# Antibody Fv variants against AriR

The target is the two-component-system connector protein AriR: MTQITLHKSEIYATLPNTALTAYFRNAGDMLADEAVLLGAVIRSILATDGHLTNKAIIQRLIEAIESTDDVVTIDIVRKTLEIVVDHTTDDI

The starting Fv, numbered sequentially along its heavy (H:) and light (L:) chains, is: VH: QVQLVQSGAEVKKPGASVKVSCKASGYTFTRRVINWVRQAPRQGLEWMGMIEPKSGNTRYAQKFKDRVTMTRDTSTSTVYMELSSLRSEDTAVYYCARELLTAHGLIFDYWGQGTLVTVSS VL: DIVMTQTPLSLSVTPGQPASISCRSSEFLEILGGNPPLYWYLHKPGQPPQLLIYLVSYRYSGVPDRFSGSGSGTDFTLKISRVEAEDVGVYYCMQLGVEEITFGGGTKVEIK

Co-folded model of the target and the binder:
Amino acid sequence: MTQITLHKSEIYATLPNTALTAYFRNAGDMLADEAVLLGAVIRSILATDGHLTNKAIIQRLIEAIESTDDVVTIDIVRKTLEIVVDHTTDDI
Amino acid sequence: QVQLVQSGAEVKKPGASVKVSCKASGYTFTRRVINWVRQAPRQGLEWMGMIEPKSGNTRYAQKFKDRVTMTRDTSTSTVYMELSSLRSEDTAVYYCARELLTAHGLIFDYWGQGTLVTVSS
Amino acid sequence: DIVMTQTPLSLSVTPGQPASISCRSSEFLEILGGNPPLYWYLHKPGQPPQLLIYLVSYRYSGVPDRFSGSGSGTDFTLKISRVEAEDVGVYYCMQLGVEEITFGGGTKVEIK
């Protein structure tokens, strides 16, 4: 699967697991910044890799933390990463 | 400091190819996607495609898919954009741009200085 | 493919007066939270494009507060509350999609 077409508000449906999708959908405005960031990460991974994995999401979030000095951005990225890790099934 | 330094201006004949380089410095080259955007006088800004330097994976705009190739050399921190079968309407300034993930989405935060490619007979 | 249509093609504005530029997408761009991936750039000859607004309404670092963006669904607007000489150039909207990134056709802003 090398290319995925996304419709408007369906980007979270591409997440590897439904628990994470449900978490962001149920959070409403409380996680607005984290949802925007995750959507951008998903879009970036799909654009470059053509498919989405939890490993790729986590790697991009770690890279984002390492790539910025802005405290507000770091806090949002850390919270997003924490949510993703907490809702990711550990295959190890 | 972050810089993207592009190769110099080129003059080409129709049917030829051009290869523009974009050398990155001041950050970890493999961690940021590089996009290519051109500005033609009559057509405005056009996205041509992107490359992920870590993997070499590319995505091309449909308009350019048959004529563009993007590559990179991680040892020199350089990306390349090659456009073949040049036509007069390919006369443009070609930019490389670095993609940045922010808390509010993806932006292009640093741009190369631009490379003028002139296609004339 | 998403088409971005800008109007007007050009504006001639008296210094200190407002300007308004419209951008329409052929499809909805909405992401979670109502902030579609819609951007505004200013391109001046001899310079790379400059980011003004990202995600519809957020001003990029260093962009004066006389620039504001708004919109939803398929209709988006860039407003300049008081046009200054340094604002001259071609303004582009841009959508950031998974398959492609597309720009509007541009709106040239001049001082009369």

Every structure and effect described here is a computer prediction, with nothing measured in a lab.

## Step 1. What does R to Y at position H:59 do?

It is expected to reduce affinity sharply, so the starting design remains the parent. H:R59, in CDR-H2, rests against target A47 and hydrogen-bonds to the backbone of L46 and A47. The variant cannot be placed reliably on AriR, perhaps because a rigid ring cannot reproduce arginine's flexible reach and multiple hydrogen-bond donors.

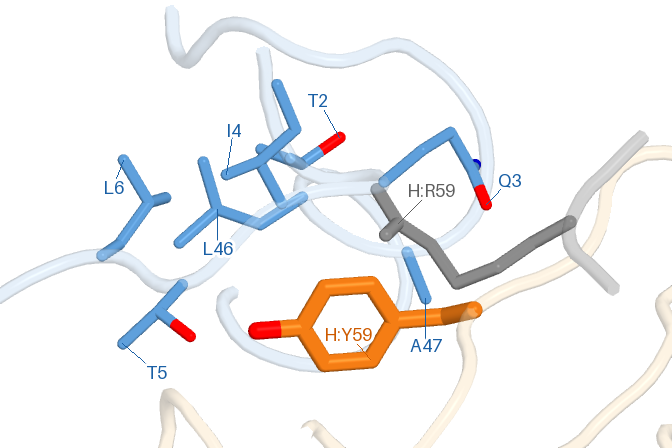
R to Y at position H:59 near target L46 and A47, with the old side chain gray, the new one orange and target residues blue. Throughout, dashed lines are the polar contacts of just the one model drawn; the text follows the consensus of the predictions, so the two can differ.

## Step 2. How does L to A at position L:96 fare?

A large loss of affinity is expected, and the substitution is dropped. In CDR-L3, L:L96 lies against target R43 and hydrogen-bonds to it through its own backbone. Alanine could offer the same backbone bond, yet no dependable complex emerges, suggesting that side-chain bulk matters here.

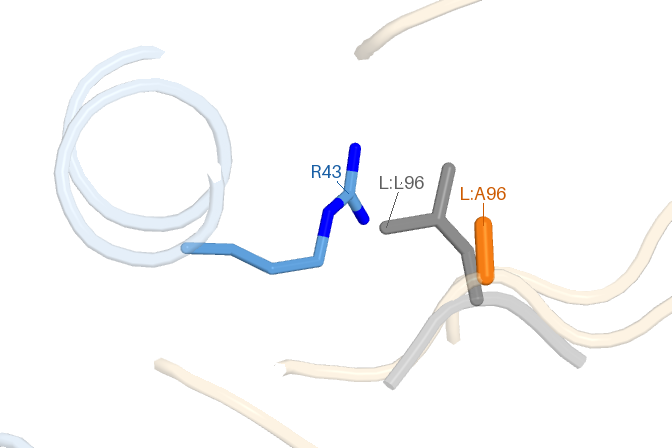
L to A at position L:96, beside target R43.

## Step 3. What follows from P to R at position L:37?

This is expected to reduce affinity greatly, so proline stays. L:P37 of CDR-L1 also touches target R43. The variant's binding mode is uncertain, but arginine would bring a second positive charge to that spot and remove proline's restraint on the loop.

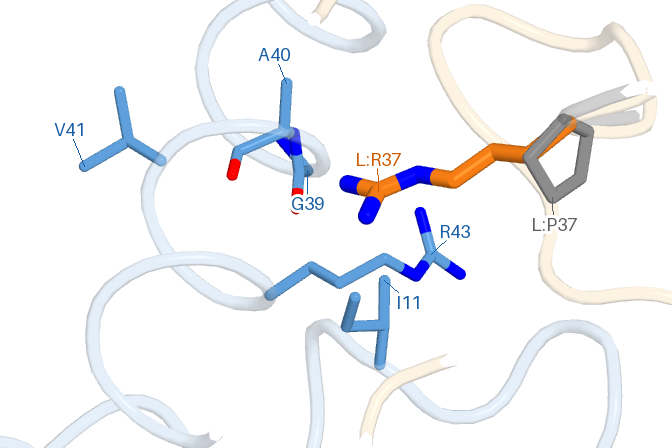
P to R at position L:37, overlaid on the parent's pose near target G39, A40 and R43.

## Step 4. What comes of R to F at position H:31?

The substitution is expected to enhance affinity, and this variant becomes the parent. In CDR-H1, a salt bridge to target E66 gives way to a ring lying against E63 and E66. Packing on the glutamates' carbon stems seems worth more than the charge pair, which may compete with water. The gain comes even though H:R32 loses its bond to the target S67 backbone and L:E99 loses contact with target Q3.

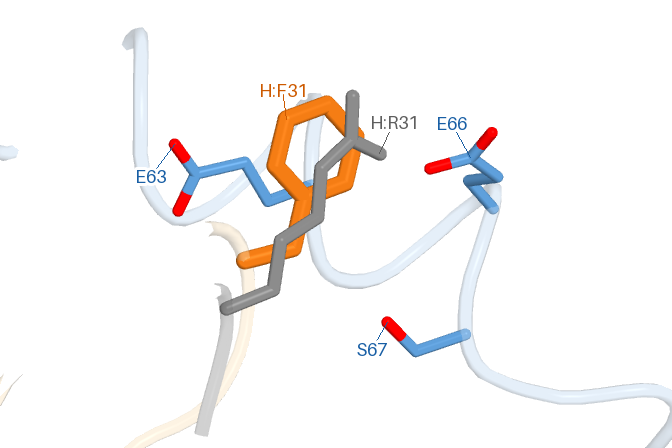
R to F at position H:31, with target E63, E66 and S67.

## Step 5. What about E to F at position L:30?

Expected affinity is about the same, and the parent is retained. This CDR-L1 glutamate only grazes target T5, L6 and H7, and phenylalanine likewise just brushes L6 and H7. The position is probably too peripheral for a ring to bury useful surface.

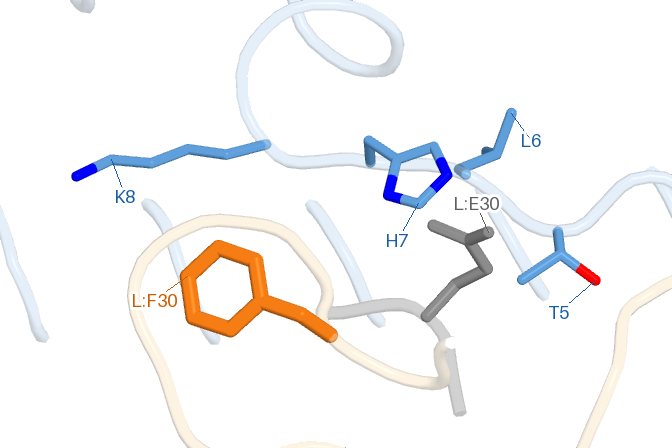
E to F at position L:30, near target T5, L6 and H7.

## Step 6. How does E to T at position L:99 compare?

It is expected to leave affinity essentially unchanged and is not kept. In the parent, L:E99 of CDR-L3 touches target M1 and hydrogen-bonds to the T2 backbone, while threonine finds no consistent partner. Chain ends are often mobile, which may make these contacts cheap to lose.

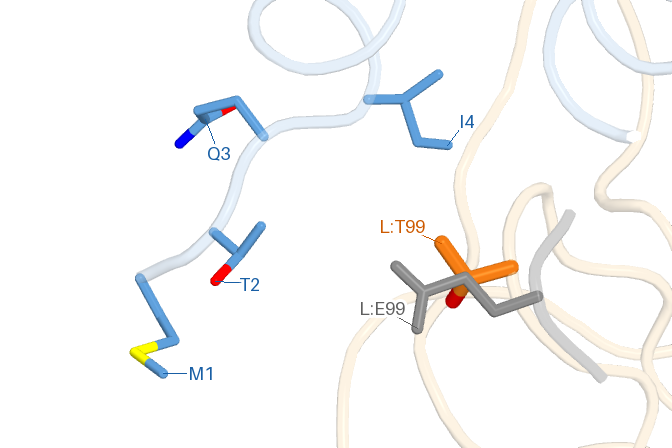
E to T at position L:99, with target M1 through I4.

## Step 7. What happens with L to I at position L:32?

Predicted affinity holds level, so leucine stays in CDR-L1. Both isomers sit against target I11 and G39, and their similar size and hydrophobicity seem to serve equally well. Isoleucine also reaches target R43, with no evident benefit.

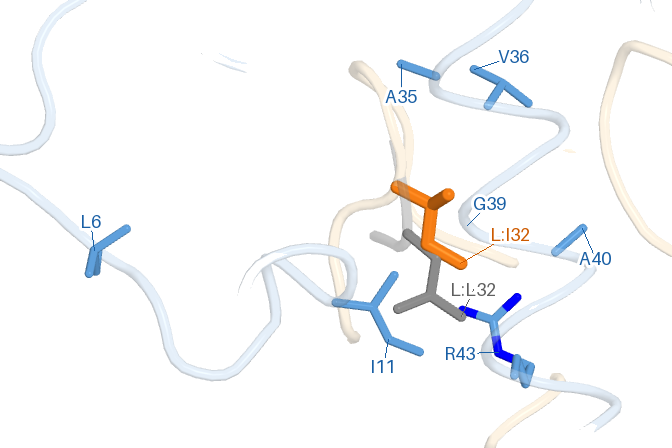
L to I at position L:32, among target I11, G39 and R43.

## Step 8. What does E to I at position L:99 do?

No real shift in affinity is expected, and the parent stands. Like threonine, isoleucine gives up the contacts with target M1 and T2 and forms no lasting replacement. Charged, polar and hydrophobic residues fare alike, suggesting that this side chain contributes little.

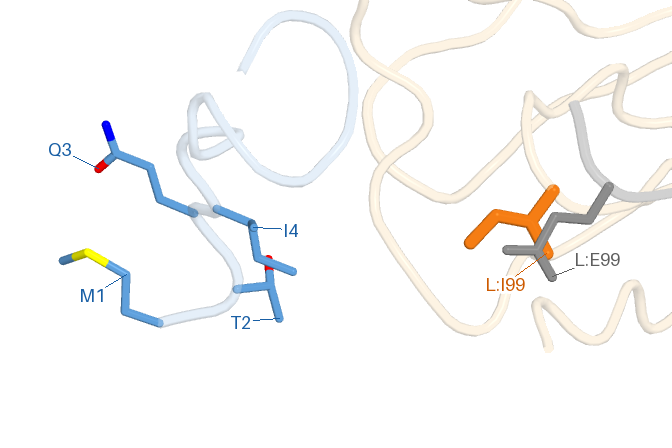
E to I at position L:99, with target M1 through I4.

## Step 9. Where does E to S at position H:99 lead?

Serine is expected to reduce affinity steeply and is rejected. H:E99, in CDR-H3, makes only glancing contact with target S44, yet the variant has no trustworthy placement. That contact hardly explains so large an effect; the glutamate may help shape the loop.

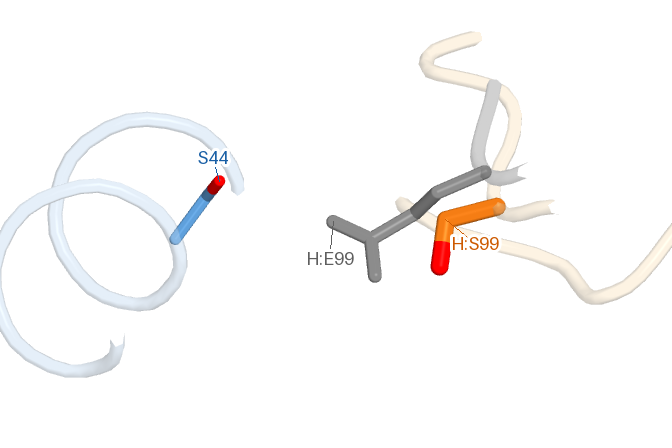
E to S at position H:99, beside target S44.

## Step 10. How does L to W at position L:96 fare?

Tryptophan is expected to enhance affinity and joins H:F31 in the parent. Leucine at this stage simply leans on target R43, whereas L:W96 hydrogen-bonds to it through its own backbone, and L:L32 gains contact with target I42. The larger side chain may act indirectly, bracing the light-chain loops in a favorable arrangement.

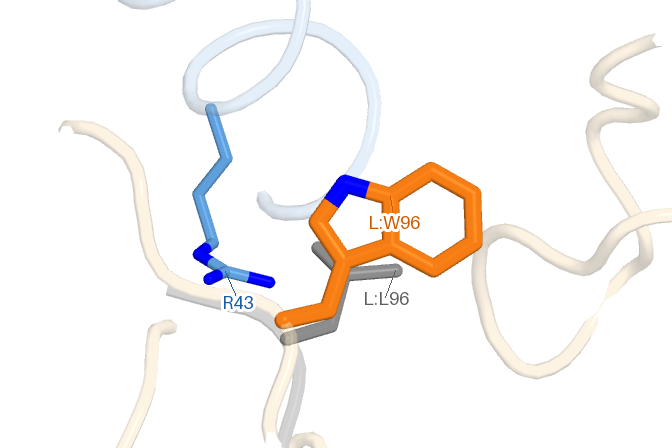
L to W at position L:96, beside target R43.

## Step 11. What follows from R to I at position H:59?

Predicted affinity falls far below the parent's, so arginine is retained. H:R59 touches target A47 and bonds to its backbone, while the isoleucine variant yields no reliable complex. Together with the tyrosine result, this points to a need for a long hydrogen-bond donor.

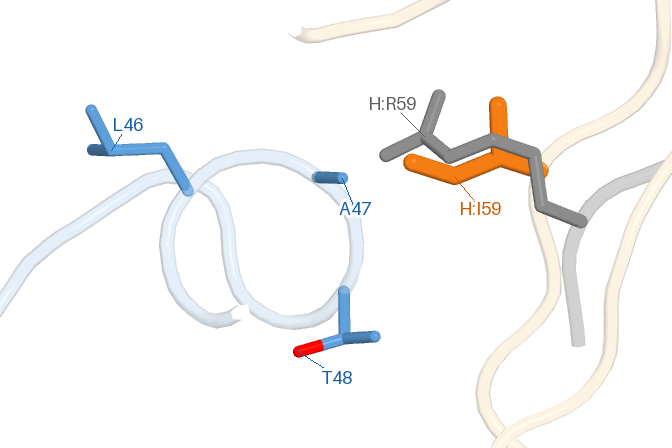
R to I at position H:59, with target L46, A47 and T48.

## Step 12. What comes of L to N at position H:101?

It is expected to reduce affinity severely and is discarded. H:L101 of CDR-H3 nestles against target L37 and V41; with asparagine, the Fv's placement becomes uncertain. A polar amide probably suits this hydrophobic helical patch poorly, since it would shed water without finding new partners.

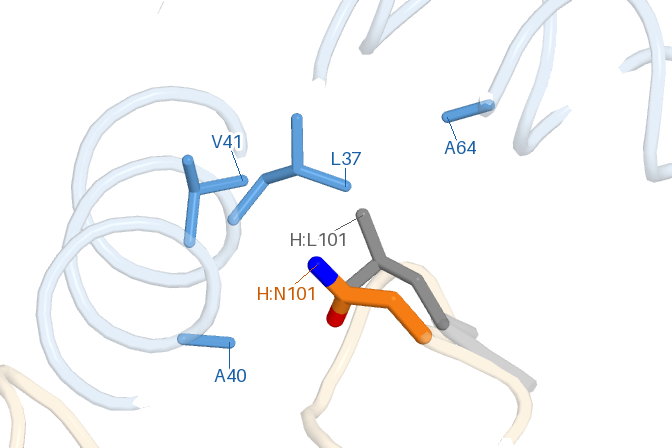
L to N at position H:101, overlaid on the parent's pose near target L37, A40, V41 and A64.

## Step 13. What happens with W to E at position L:96?

Affinity is expected to drop greatly, and tryptophan stays. Glutamate lies against target R43 and forms a salt bridge in place of the backbone bond. However, H:A103 loses target T73, and L:L32 loses target L6 and I42. The charge pair apparently cannot replace the wider fit that a bulky hydrophobic residue supports.

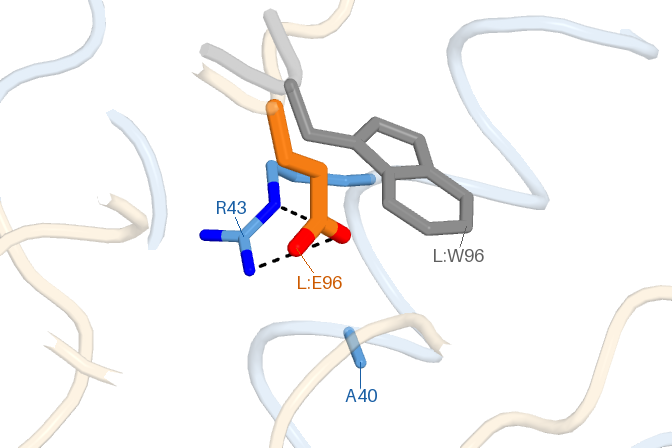
W to E at position L:96, with the parent overlaid on the variant's pose near target A40 and R43.

## Step 14. How does L to R at position H:100 compare?

This CDR-H3 substitution is expected to reduce affinity and is set aside. Leucine only skims target S67, and arginine holds no stable contact. H:R32 also stops packing against S67, and L:L32 parts from target I42, so the longer, charged side chain may unsettle the surrounding fit.

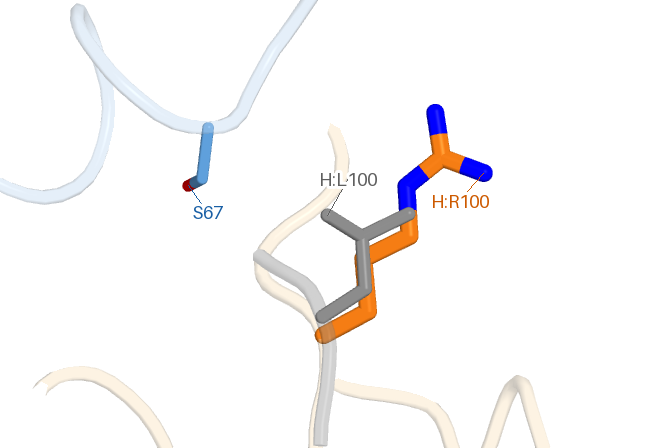
L to R at position H:100, beside target S67.

## Step 15. What about V to Y at position L:98?

Lower affinity is expected, so valine remains in CDR-L3. It fits against target R43, L46 and A47, whereas tyrosine keeps R43 but trades the other two for I11. Meanwhile L:L32 loses target I42 and L:P37 loses R43. The ring is probably too large for valine's niche.

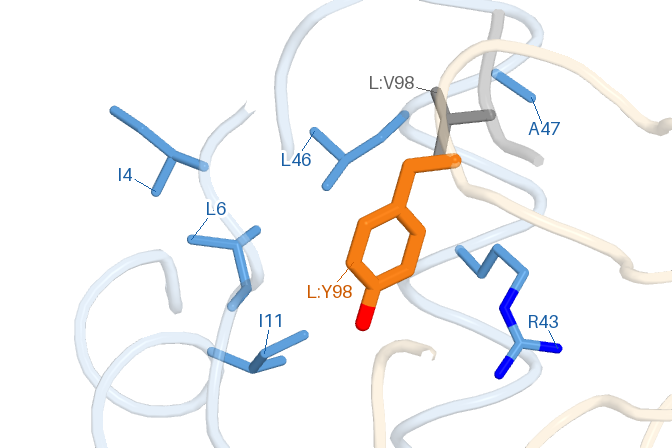
V to Y at position L:98, among target I11, R43, L46 and A47.

## Step 16. Where does R to G at position H:32 lead?

Glycine is expected to reduce affinity heavily and is not carried forward. H:R32, in CDR-H1, rests on target S67 and hydrogen-bonds to its backbone and side chain; glycine merely brushes target E63. The salt bridge from H:K54 to E63 disappears, as does L:L32's contact with target I42. H:R98 and H:L100 pick up S67, and H:L101 reaches target A64, but these gains apparently cannot offset the lost anchor.

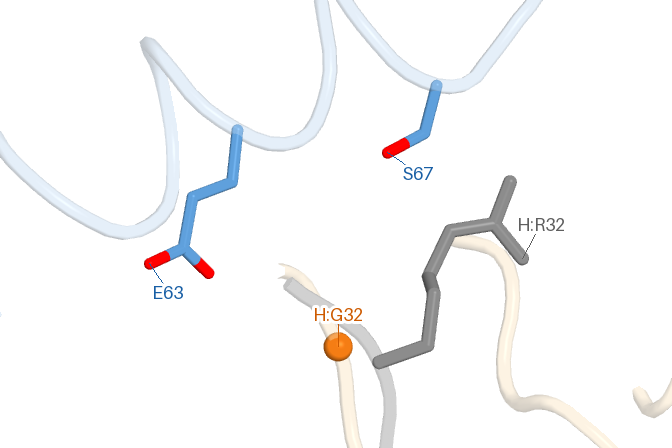
R to G at position H:32, with target E63 and S67.

## Step 17. What does E to Y at position H:52 do?

It is expected to enhance affinity and is kept. In CDR-H2, glutamate touches target T48 and pairs with R60, but sits close to the negative D49. Tyrosine lies against T48 and R60 and hydrogen-bonds to R60 and E63, plausibly relieving the repulsion while covering more surface. H:L100 gains packing with target S67 and H:L101 with A64, though L:L32 loses I42.

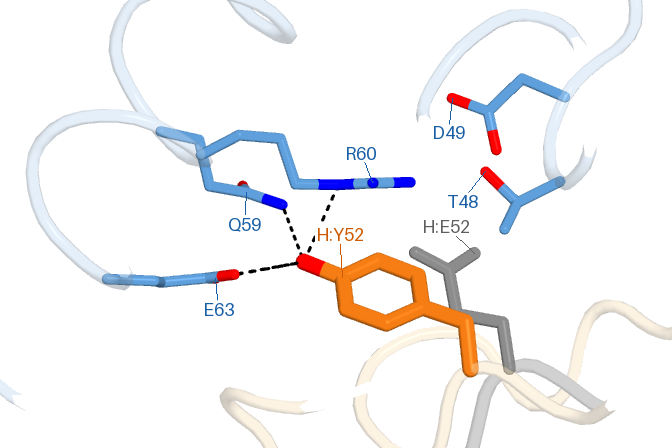
E to Y at position H:52, among target T48, D49, R60 and E63.

## Which design ranks highest?

The variant combining H:F31, H:Y52 and L:W96 leads the series, with a confidently modelled interface and a predicted affinity far above the starting design's.

Its sequence is: VH: QVQLVQSGAEVKKPGASVKVSCKASGYTFTFRVINWVRQAPRQGLEWMGMIYPKSGNTRYAQKFKDRVTMTRDTSTSTVYMELSSLRSEDTAVYYCARELLTAHGLIFDYWGQGTLVTVSS VL: DIVMTQTPLSLSVTPGQPASISCRSSEFLEILGGNPPLYWYLHKPGQPPQLLIYLVSYRYSGVPDRFSGSGSGTDFTLKISRVEAEDVGVYYCMQWGVEEITFGGGTKVEIK

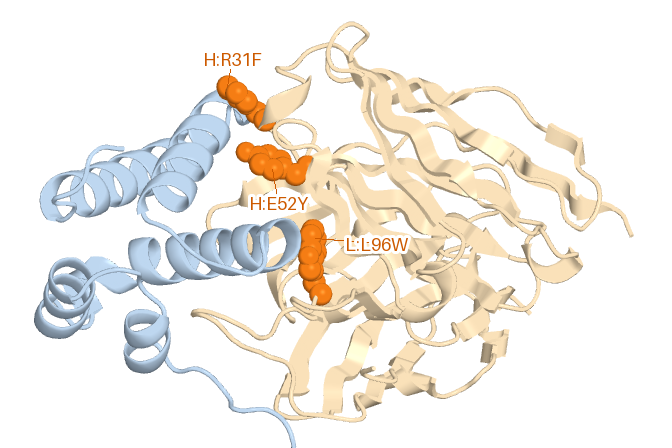
The whole final complex, with AriR pale blue, the Fv pale orange and the side chains that differ from the start as orange spheres.

## What does AriR want from a binder?

The predictions favor a binder that grips AriR's helices with hydrophobic packing and well-placed hydrogen bonds. On the heavy chain, they prefer arginine at H:59 for the target L46 and A47 backbone, arginine at H:32 for target S67, and leucine at H:101 for target L37, V41 and A64. Aromatic rings suit the charged surface nearby: phenylalanine at H:31 against target E63 and E66, and tyrosine at H:52 against T48 and R60. H:E99 and H:L100, which meet target S44 and S67 respectively in the final model, are worth preserving.

Around target R43, the predictions favor a large hydrophobic residue at L:96, with tryptophan the best tried, along with proline at L:37 and compact valine at L:98. Leucine or isoleucine serves at L:32, while L:30 and L:99, facing AriR's N-terminal stretch, tolerate the substitutions tried.

They argue against replacing either anchoring arginine, shortening H:E99, making H:101 polar, shrinking L:96 or putting a large ring at L:98. They also disfavor arginine at L:37 or H:100, and glutamate at H:52 or L:96, even though each of those glutamates forms a salt bridge.